Scientist: The target is an antitoxin SocA-like Panacea domain-containing protein from Bacillota, possibly a single domain of it: MVDILDAARYLVFLSYGRKQYSLTPLKLQKLLYLAQGWSYVWDKKAAFSDEFEAWQYGPVNKKVYEEFKRYGRSEIPEREGLHSLRDFDVTETLAAIWDEYGKKTAYDLVELTHQQKPWYDAYSQRKKITNNSIKQFFQSTYI

The starting design is a 65-residue minibinder: MKKYTRKEIKGSPEIQREVTKQFDEARRKEREKSPESRAMFKRTRELSENEDKLTDEEYYRIFWR

Predicted structure:
């Protein structure tokens, strides 16, 4: 596992070297959520222990929000990037997430997350998105 | 949906893409059946098309709550 901020900074790094799609604070949040879900499928474990909240426009981790909110609707600058992670499984997961979802807009990803049980159930019940709900949804769908 | 083992998924970028595509297509179709889902989709599309007309304050109030 890695700290979610290190995962976030690795995605920023990927956005400047691997396939040239924009990465904004809103899009970053959805990609991190998807990375957590797919880590449960691929590695049967979390990518990070950090959890998400169910906000109106999709999953949000508050630590990531506070770190990157100053960039608003702009691309996060390259200087925020982290060039490597010590966890090989998480490194592979984030690379696959960028390759598959990086071309989608933040709004496309918001729509996707609105249809997934972890966000939908938590938002309608005004509860946080637990990592167990993410695990159960992704594993039951893909395993 | 077609299911794959963990080893197959991690060993093949093509399988990873196929699994993601199947999921996205299934969820898009389900969205189209639900009035609530259709309304959220339309609202999100309208906001994205008019993002440049929002002030920074409006943008944060809408997307970060």
């Amino acid at each position: 596992m890695v700290d979610i901020l290190d995962a976030a900074r690795y995605l920023v790094f990927l956005s400047y070297g691997r396939k040239q799609y924009s990465l904004t604070p809103l899009k970053l949040q959805k990609l991190l959520y998807l990375a957590q879900g797919w880590s449960y499928v691929w590695d049967k474990k979390a990518a990070f222990s950090d959890e998400f909240e169910a906000w109106q426009y999709g999953p949000v981790n508050k630590k990531v929000y506070e770190e990157f909110k100053r960039y608003g609707r702009s691309e996060i600058p390259e200087r925020e990037g982290l060039h490597s992670l010590r966890d090989f499984d998480v490194t592979e997961t984030l690379a696959a997430i960028w390759d598959e979802y990086g071309k989608k807009t933040a709004y496309d990803l918001v729509e996707l997350t609105h249809q997934q049980k972890p966000w939908y159930d938590a938002y309608s019940q005004r509860k946080k998105i637990t990592n167990n709900s993410i695990k159960q949804f992704f594993q039951s769908t893909y395993i | 949906m077609k299911k794959y083992t963990r080893k197959e998924i991690k060993g093949s970028p093509e399988i990873q893409r196929e699994v993601t595509k199947q999921f996205d297509e299934a969820r898009r179709k389900e969205r189209e059946k639900s009035p609530e889902s259709r309304a959220m989709f339309k609202r999100t599309r309208e906001l994205s098309e008019n993002e440049d007309k929002l002030t920074d304050e409006e943008y944060y109030r809408i997307f970060w709550r």

How does it sit?

Colleague: Its first helix lies against target Trp42 and nearby acidic residues, and its second crosses target Trp38, Tyr101 and Tyr142. The third follows target Tyr107, the fourth meets target Arg73, and binder Trp64 nestles among target Pro25, Leu26, Trp55 and Tyr65. All structures and outcomes here are computed, with no experiment behind them. Each step edits the incumbent, the best binder so far, and only improvements carry forward.

Scientist: What happens with Arg43 to Phe and Leu54 to Tyr?

Colleague: The pair is predicted to be deleterious. Arg43 only grazes target Tyr57, while Leu54, in a loop, makes a backbone hydrogen bond to target Arg73. The variant cannot be placed reliably, so the cause is unclear.

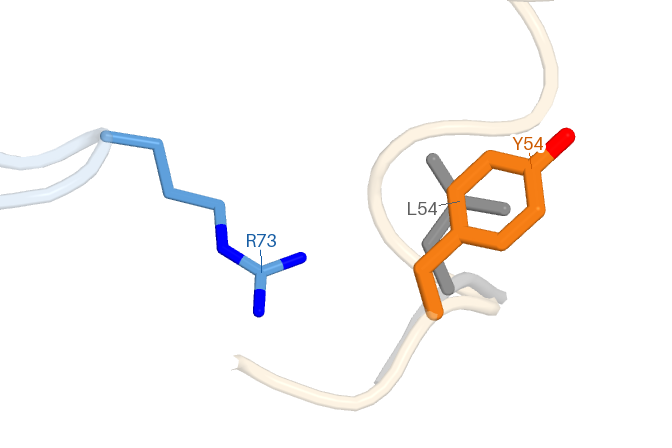
Leu54 to Tyr beside target Arg73, with the old side chain gray, the new one orange and target residues blue. Here and below, any dashes link polar atoms that lie close in one sampled model; the text follows the consensus of the predictions, so the two can differ.

Scientist: And Ser48 to Ile?

Colleague: It is predicted to be neutral. This third-helix serine rests against target Tyr107, but the variant's pose is too uncertain to say what isoleucine touches.

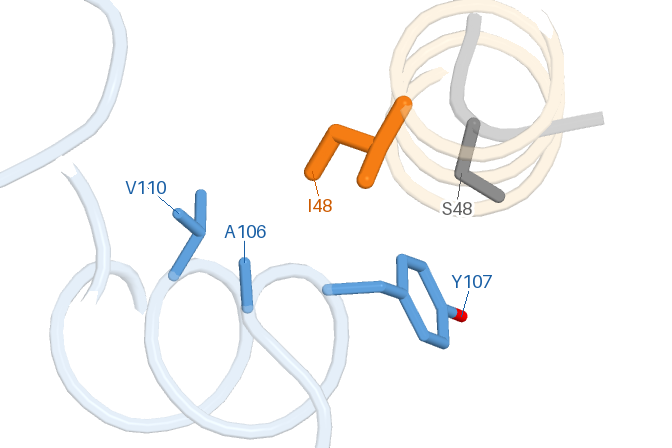
Ser48 to Ile, with target Ala106, Tyr107 and Val110.

Scientist: What about Glu51 to Leu with Tyr59 to Gln?

Colleague: The modelled interface deteriorates. Both original residues contact target Arg73, and Glu51 also hydrogen bonds to target Tyr107. Disturbing these contacts may be costly, though there is no dependable new pose to check.

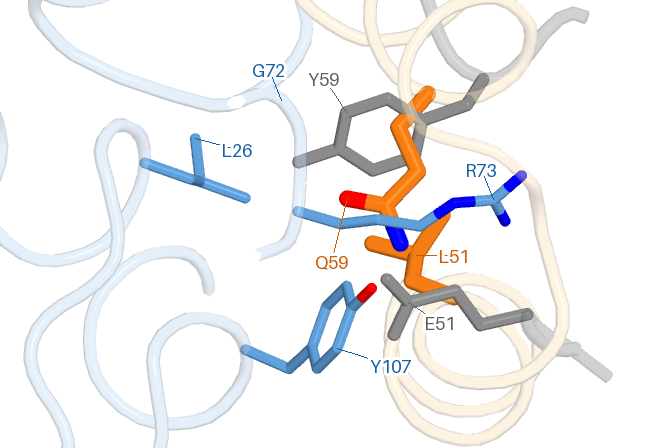
Glu51 to Leu and Tyr59 to Gln, laid onto the earlier pose near target Arg73 and Tyr107.

Scientist: Suppose Tyr59 to Gln comes with Arg27 to Lys instead?

Colleague: That is also predicted to be deleterious. Arg27, on the second helix, lies against target Gln115, and the new contacts are again uncertain. The shared loss of Tyr59 is a plausible cause, but neither step isolates it.

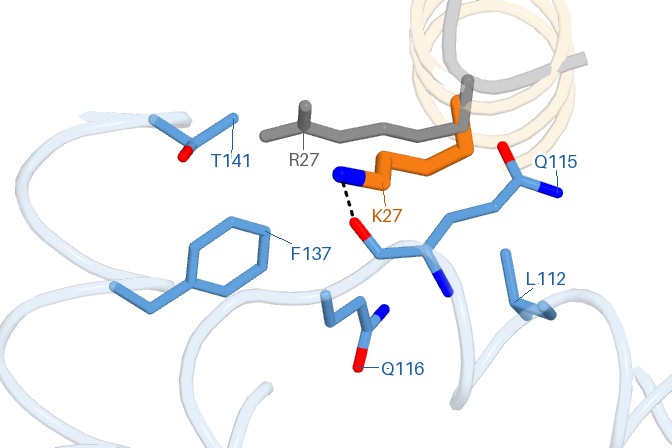
Arg27 to Lys, with target Gln115, Phe137 and Thr141.

Scientist: How do Arg31 to Tyr and Trp64 to Phe fare?

Colleague: The modelled interface holds level. Tyr31 keeps contact with target Gln115 but loses the salt bridge to target Glu111, and the smaller Phe64 no longer reaches target Gln29 or Val60. New salt bridges from binder Arg45 to target Asp108 and Glu111 may compensate.

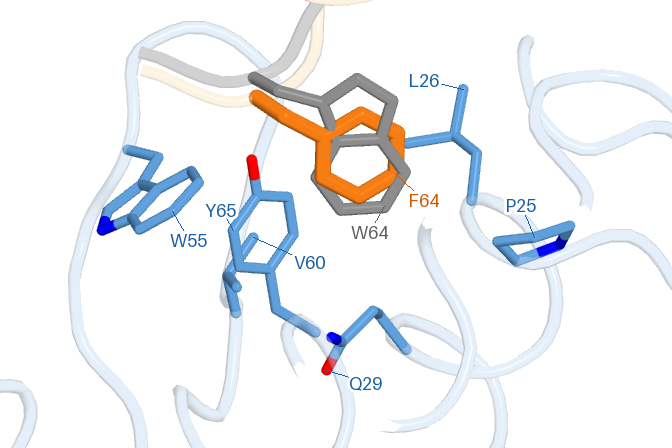
Trp64 to Phe among target Pro25, Leu26, Gln29, Trp55, Val60 and Tyr65.

Scientist: What does Gln16 to Phe do?

Colleague: The modelled interface improves greatly, and this becomes the incumbent. Glutamine, on the second helix, hardly reaches target Ala96, whereas phenylalanine packs against target Trp38, Trp42, Ala96 and Glu100. The ring probably fills a hydrophobic space beside the tryptophans that the polar amide leaves open.

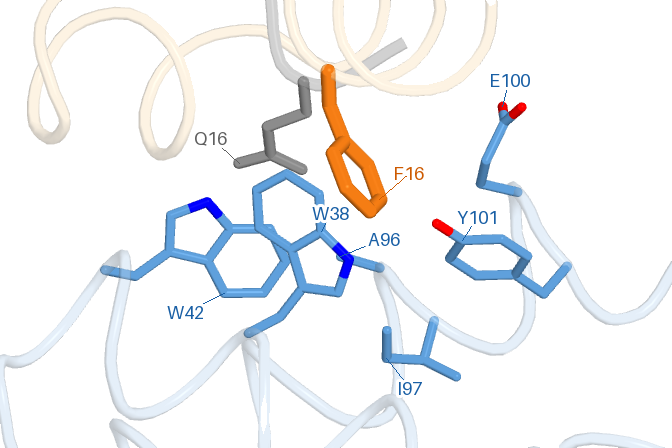
Gln16 to Phe, with target Trp38, Trp42, Ala96 and Glu100.

Scientist: And Phe41 to Ser with Ser48 to Phe?

Colleague: Together they are predicted to be beneficial, and both are kept. Ser41 replaces packing against target Glu111 and Gln115 with a hydrogen bond to that glutamate. Position 48 extends its reach from target Tyr107 to Leu26, Ala106 and Val110 as well. Each side chain seems to suit its surroundings, one polar and one hydrophobic, though this step cannot divide the credit.

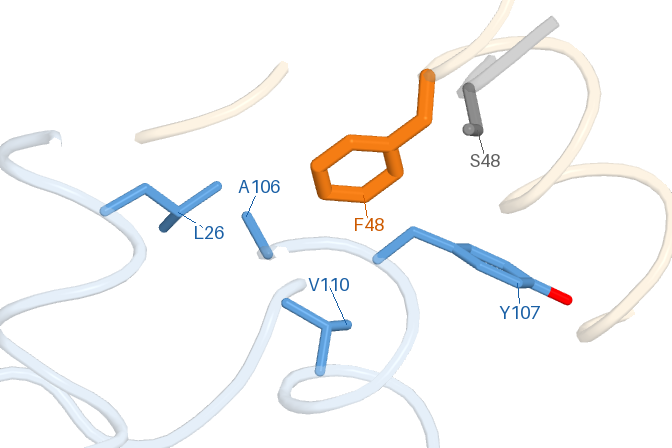
Ser48 to Phe, with target Leu26, Ala106, Tyr107 and Val110.

Scientist: What follows from Tyr4 to Glu and Arg6 to Lys?

Colleague: The modelled interface deteriorates sharply. Tyr4 only brushes the end of the target chain, but Arg6 hydrogen bonds to the backbone of target Val41 and lies against target Lys44 and Ile143. Neither replacement holds a steady contact, and the binder shifts, suggesting that this end helps position it.

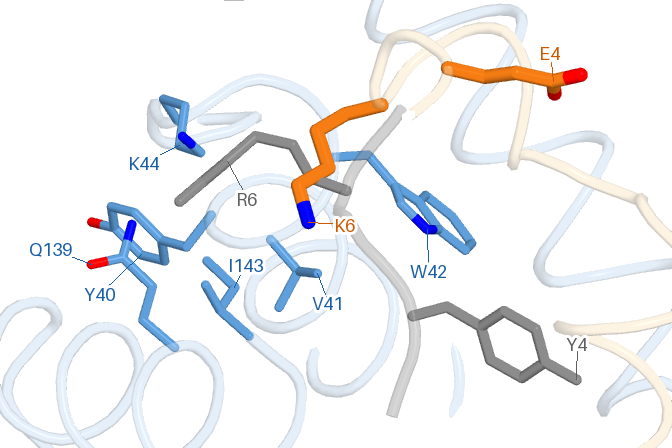
Tyr4 to Glu and Arg6 to Lys, near target Val41, Trp42, Lys44 and Ile143.

Scientist: How about Lys10 to His?

Colleague: It is predicted to be strongly deleterious. Lysine, on the first helix, forms salt bridges with target Asp43, Asp89 and Glu92. Histidine keeps the packing against target Trp42 but loses those bridges, presumably because it is shorter and mostly uncharged.

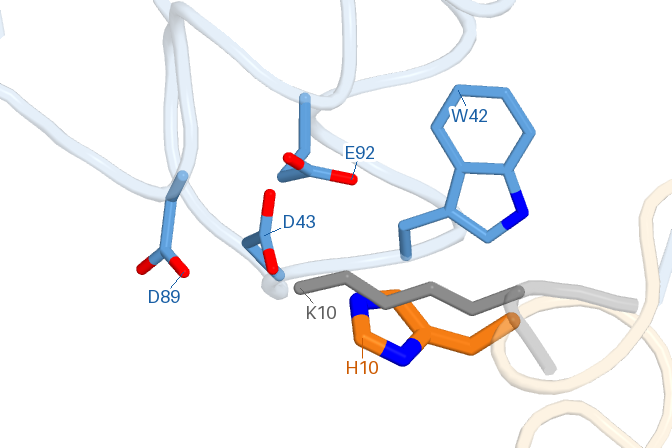
Lys10 to His, with target Trp42, Asp43, Asp89 and Glu92.

Scientist: What about Phe48 to Ile?

Colleague: The modelled interface deteriorates. Isoleucine still touches target Ala106 and Tyr107 but misses Leu26 and Val110. Since it also offers no predicted gain over serine earlier, hydrophobicity alone seems insufficient here without the ring's reach.

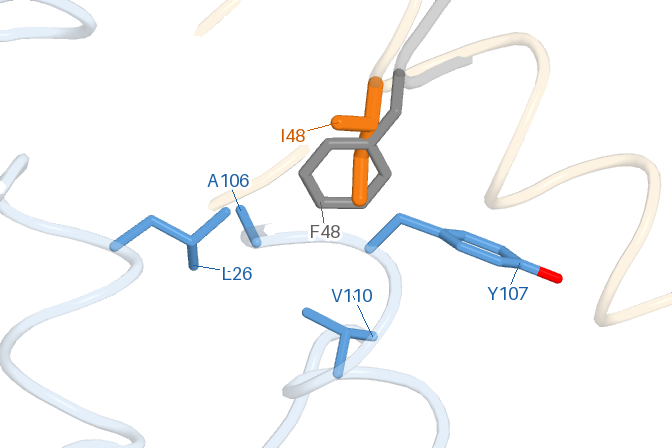
Phe48 to Ile beside target Leu26, Ala106, Tyr107 and Val110.

Scientist: And Ile9 to Tyr?

Colleague: This edit is predicted to be deleterious. Isoleucine contacts target Trp38 and Trp42, while tyrosine keeps only Trp42. Binder Asp24 also loses its hydrogen bond to target Tyr101, so the bulkier ring may unsettle the neighbouring helix.

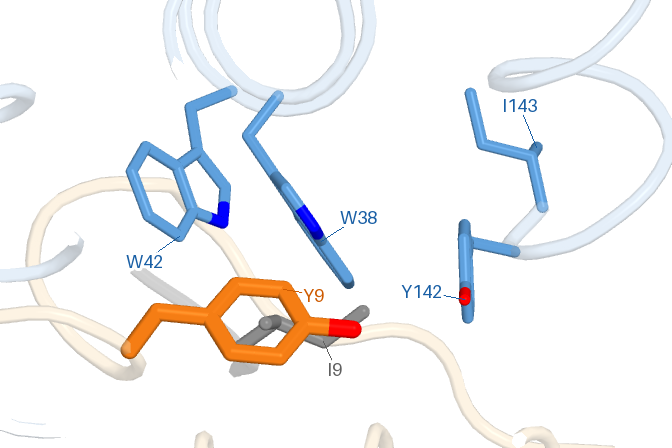
Ile9 to Tyr, with target Trp38, Trp42, Tyr142 and Ile143.

Scientist: What comes of Arg45 to Pro with Phe63 to Tyr?

Colleague: The modelled interface deteriorates severely. Position 45 nearly loses its contact with target Tyr107, and position 63 loses its light touch on target Leu26 and Tyr57. Proline lacks a backbone amide hydrogen and may distort the third helix, though its effect is not isolated.

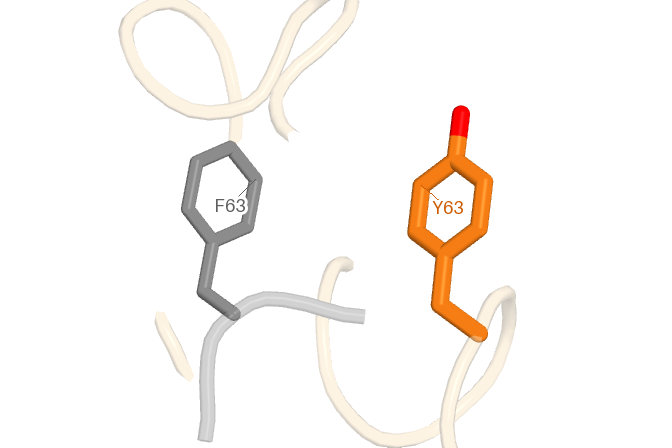
Phe63 to Tyr, with the old binder laid onto the new pose and no target residue close enough to draw.

Scientist: And Glu51 to Ala with Arg65 to Asn?

Colleague: The prediction is neutral. Ala51 retains the backbone hydrogen bond to target Arg73, and Asn65 retains hydrogen bonding to target Gln56 despite losing packing there. Bonds made through the backbone probably help these positions tolerate different side chains.

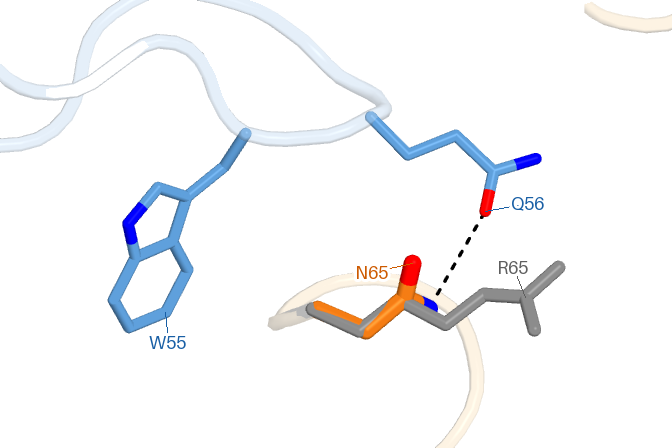
Arg65 to Asn beside target Trp55 and Gln56.

Scientist: What does Arg31 to Glu do?

Colleague: It is predicted to be deleterious. Both side chains rest against target Gln115, so the contacts do not explain the result. Repulsion from nearby target Glu111 is one possibility.

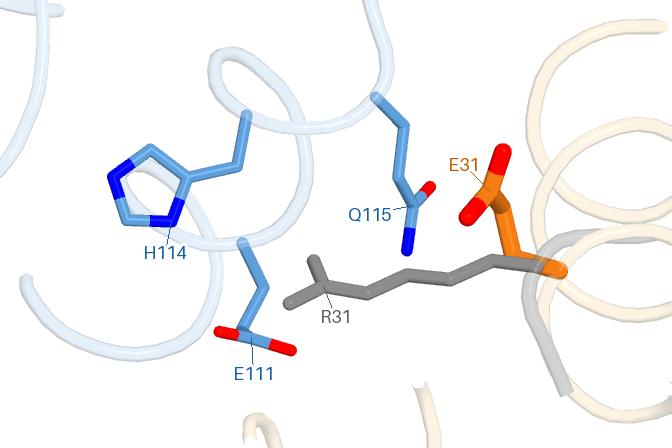
Arg31 to Glu, with target Glu111, His114 and Gln115.

Scientist: How about Arg27 to Leu and Tyr60 to Glu?

Colleague: The modelled interface improves, and both edits join the incumbent. Leu27 keeps contact with target Phe137 and trades target Gln115 for Thr141. On the fourth helix, position 60 gives up hydrogen bonds to the backbone of target Lys69 and Gly72 and bonds to target Tyr65 instead. Leucine suits an aromatic neighbour and a carboxylate suits a tyrosine hydroxyl, so either could contribute.

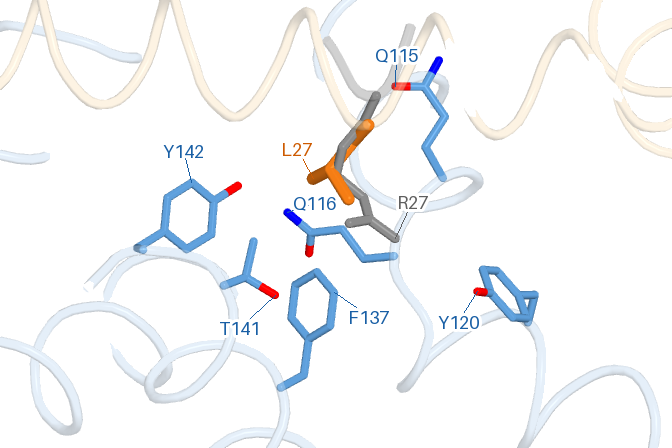
Arg27 to Leu, with target Gln115, Phe137 and Thr141.

Scientist: What happens with Arg17 to Ile and Thr44 to Phe?

Colleague: The combination is predicted to be deleterious. Ile17 largely loses arginine's contact with target Glu100. Phe44 keeps threonine's neighbours and adds target Val110, but binder Phe48 loses target Val110 and Leu26. The two rings may compete for space.

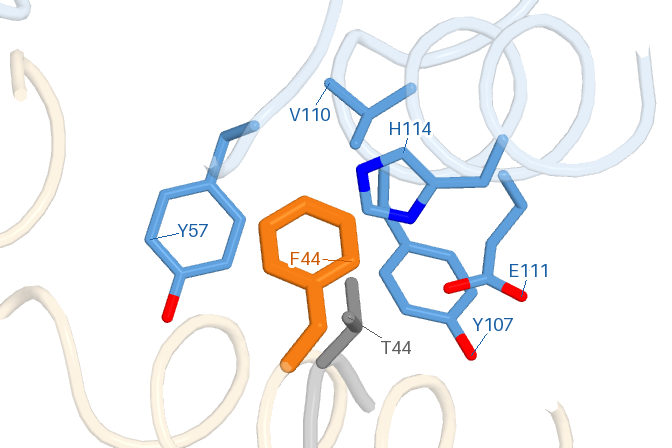
Thr44 to Phe among target Tyr57, Tyr107, Val110 and Glu111.

Scientist: And Ile9 to Ala with Phe63 to Val?

Colleague: Here the modelled interface deteriorates. Alanine only skims target Trp42, where isoleucine packs, while Val63 still touches target Leu26. Reduced hydrophobic burial is a likely cause, but both side chains shrink, so either may be responsible.

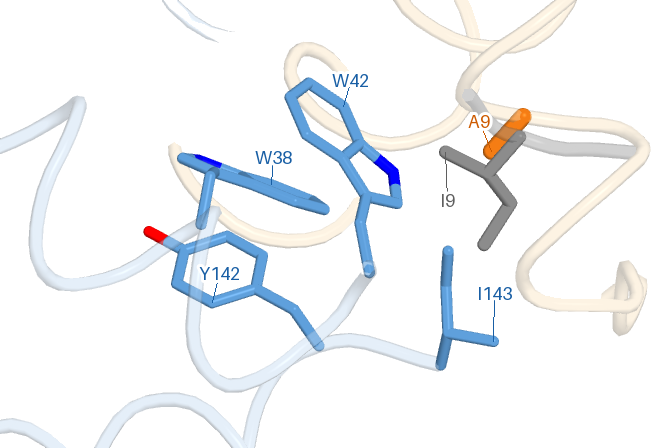
Ile9 to Ala, with target Trp38, Trp42 and Ile143.

Scientist: What about Phe23 to Gly and Arg45 to Asp?

Colleague: The pair is predicted to be neutral. Glycine gives up most of the ring's contact with target Thr141 and Tyr142, while Asp45 stays against target Tyr107 and adds a hydrogen bond to it. The effects may cancel, or Phe23 may contribute little.

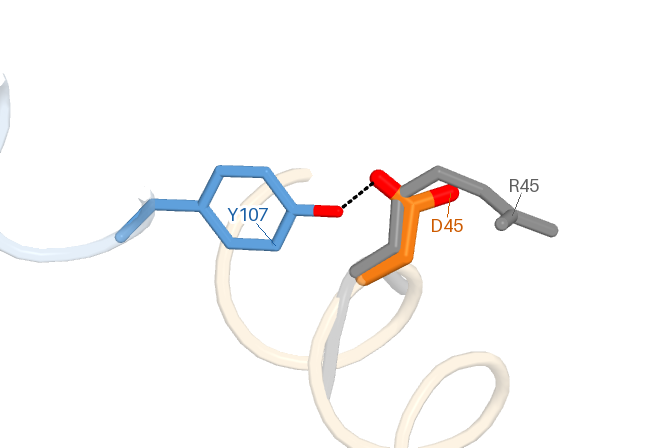
Arg45 to Asp beside target Tyr107.

Scientist: And Arg17 to Ile with Asp24 to Glu?

Colleague: This step is predicted to be deleterious. Ile17 maintains contact with target Glu100 this time. Glu24 keeps target Tyr101 and Leu112 but loses aspartate's hydrogen bond and packing with target Tyr142. The longer acid may fit less well, although Ile17 appears in another unfavorable pair and could also be the cause.

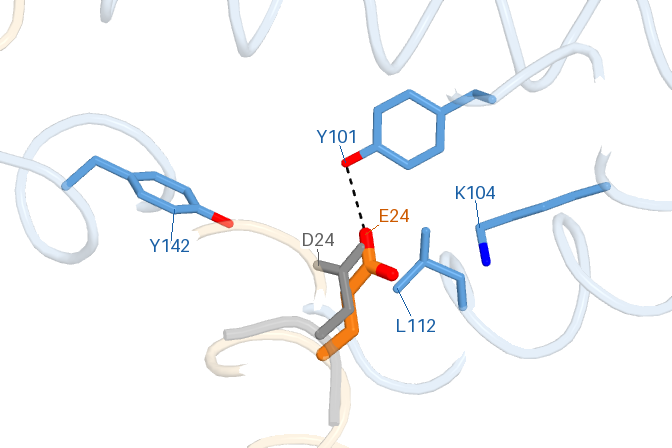
Asp24 to Glu, with target Tyr101, Lys104, Leu112 and Tyr142.

Scientist: Which design ranks best overall?

Colleague: The incumbent carrying Gln16 to Phe, Arg27 to Leu, Phe41 to Ser, Ser48 to Phe and Tyr60 to Glu. Its interface is confidently modelled and ranks far above the start: MKKYTRKEIKGSPEIFREVTKQFDEALRKEREKSPESRAMSKRTRELFENEDKLTDEEYERIFWR

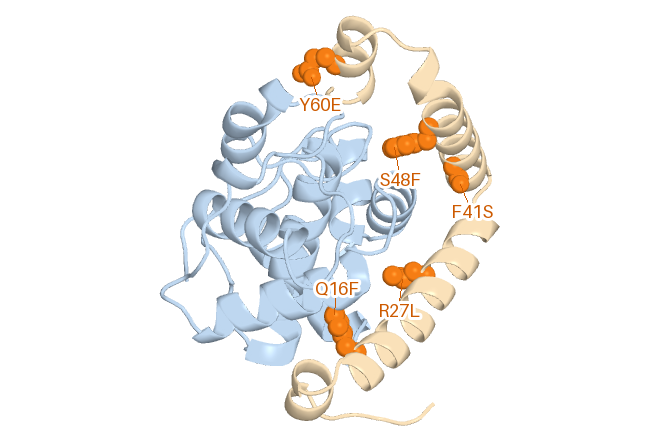
The final complex, with the target pale blue, the binder pale orange and side chains that differ from the start as orange spheres.

Scientist: So what does this target want from a binder?

Colleague: The predictions most clearly favor an aromatic ring at binder position 16, against target Trp38 and Trp42, and a long, positive side chain at 10, facing target Asp43, Asp89 and Glu92. They prefer phenylalanine to isoleucine at 48, where it reaches target Leu26 and Val110, but isoleucine to tyrosine at 9, so the useful size depends on the site.

With less certainty, because the evidence comes from paired edits, they favor binder Ser41, Leu27 and Glu60, and retaining Tyr4, Arg6, Arg17, Asp24 and Tyr59. Binder positions 51 and 65, which bond through their backbones, appear more tolerant. The predictions argue against removing the charge at 10 or placing an acid at 31, and probably against proline within the third helix or a bulky ring at 44 that crowds binder Phe48.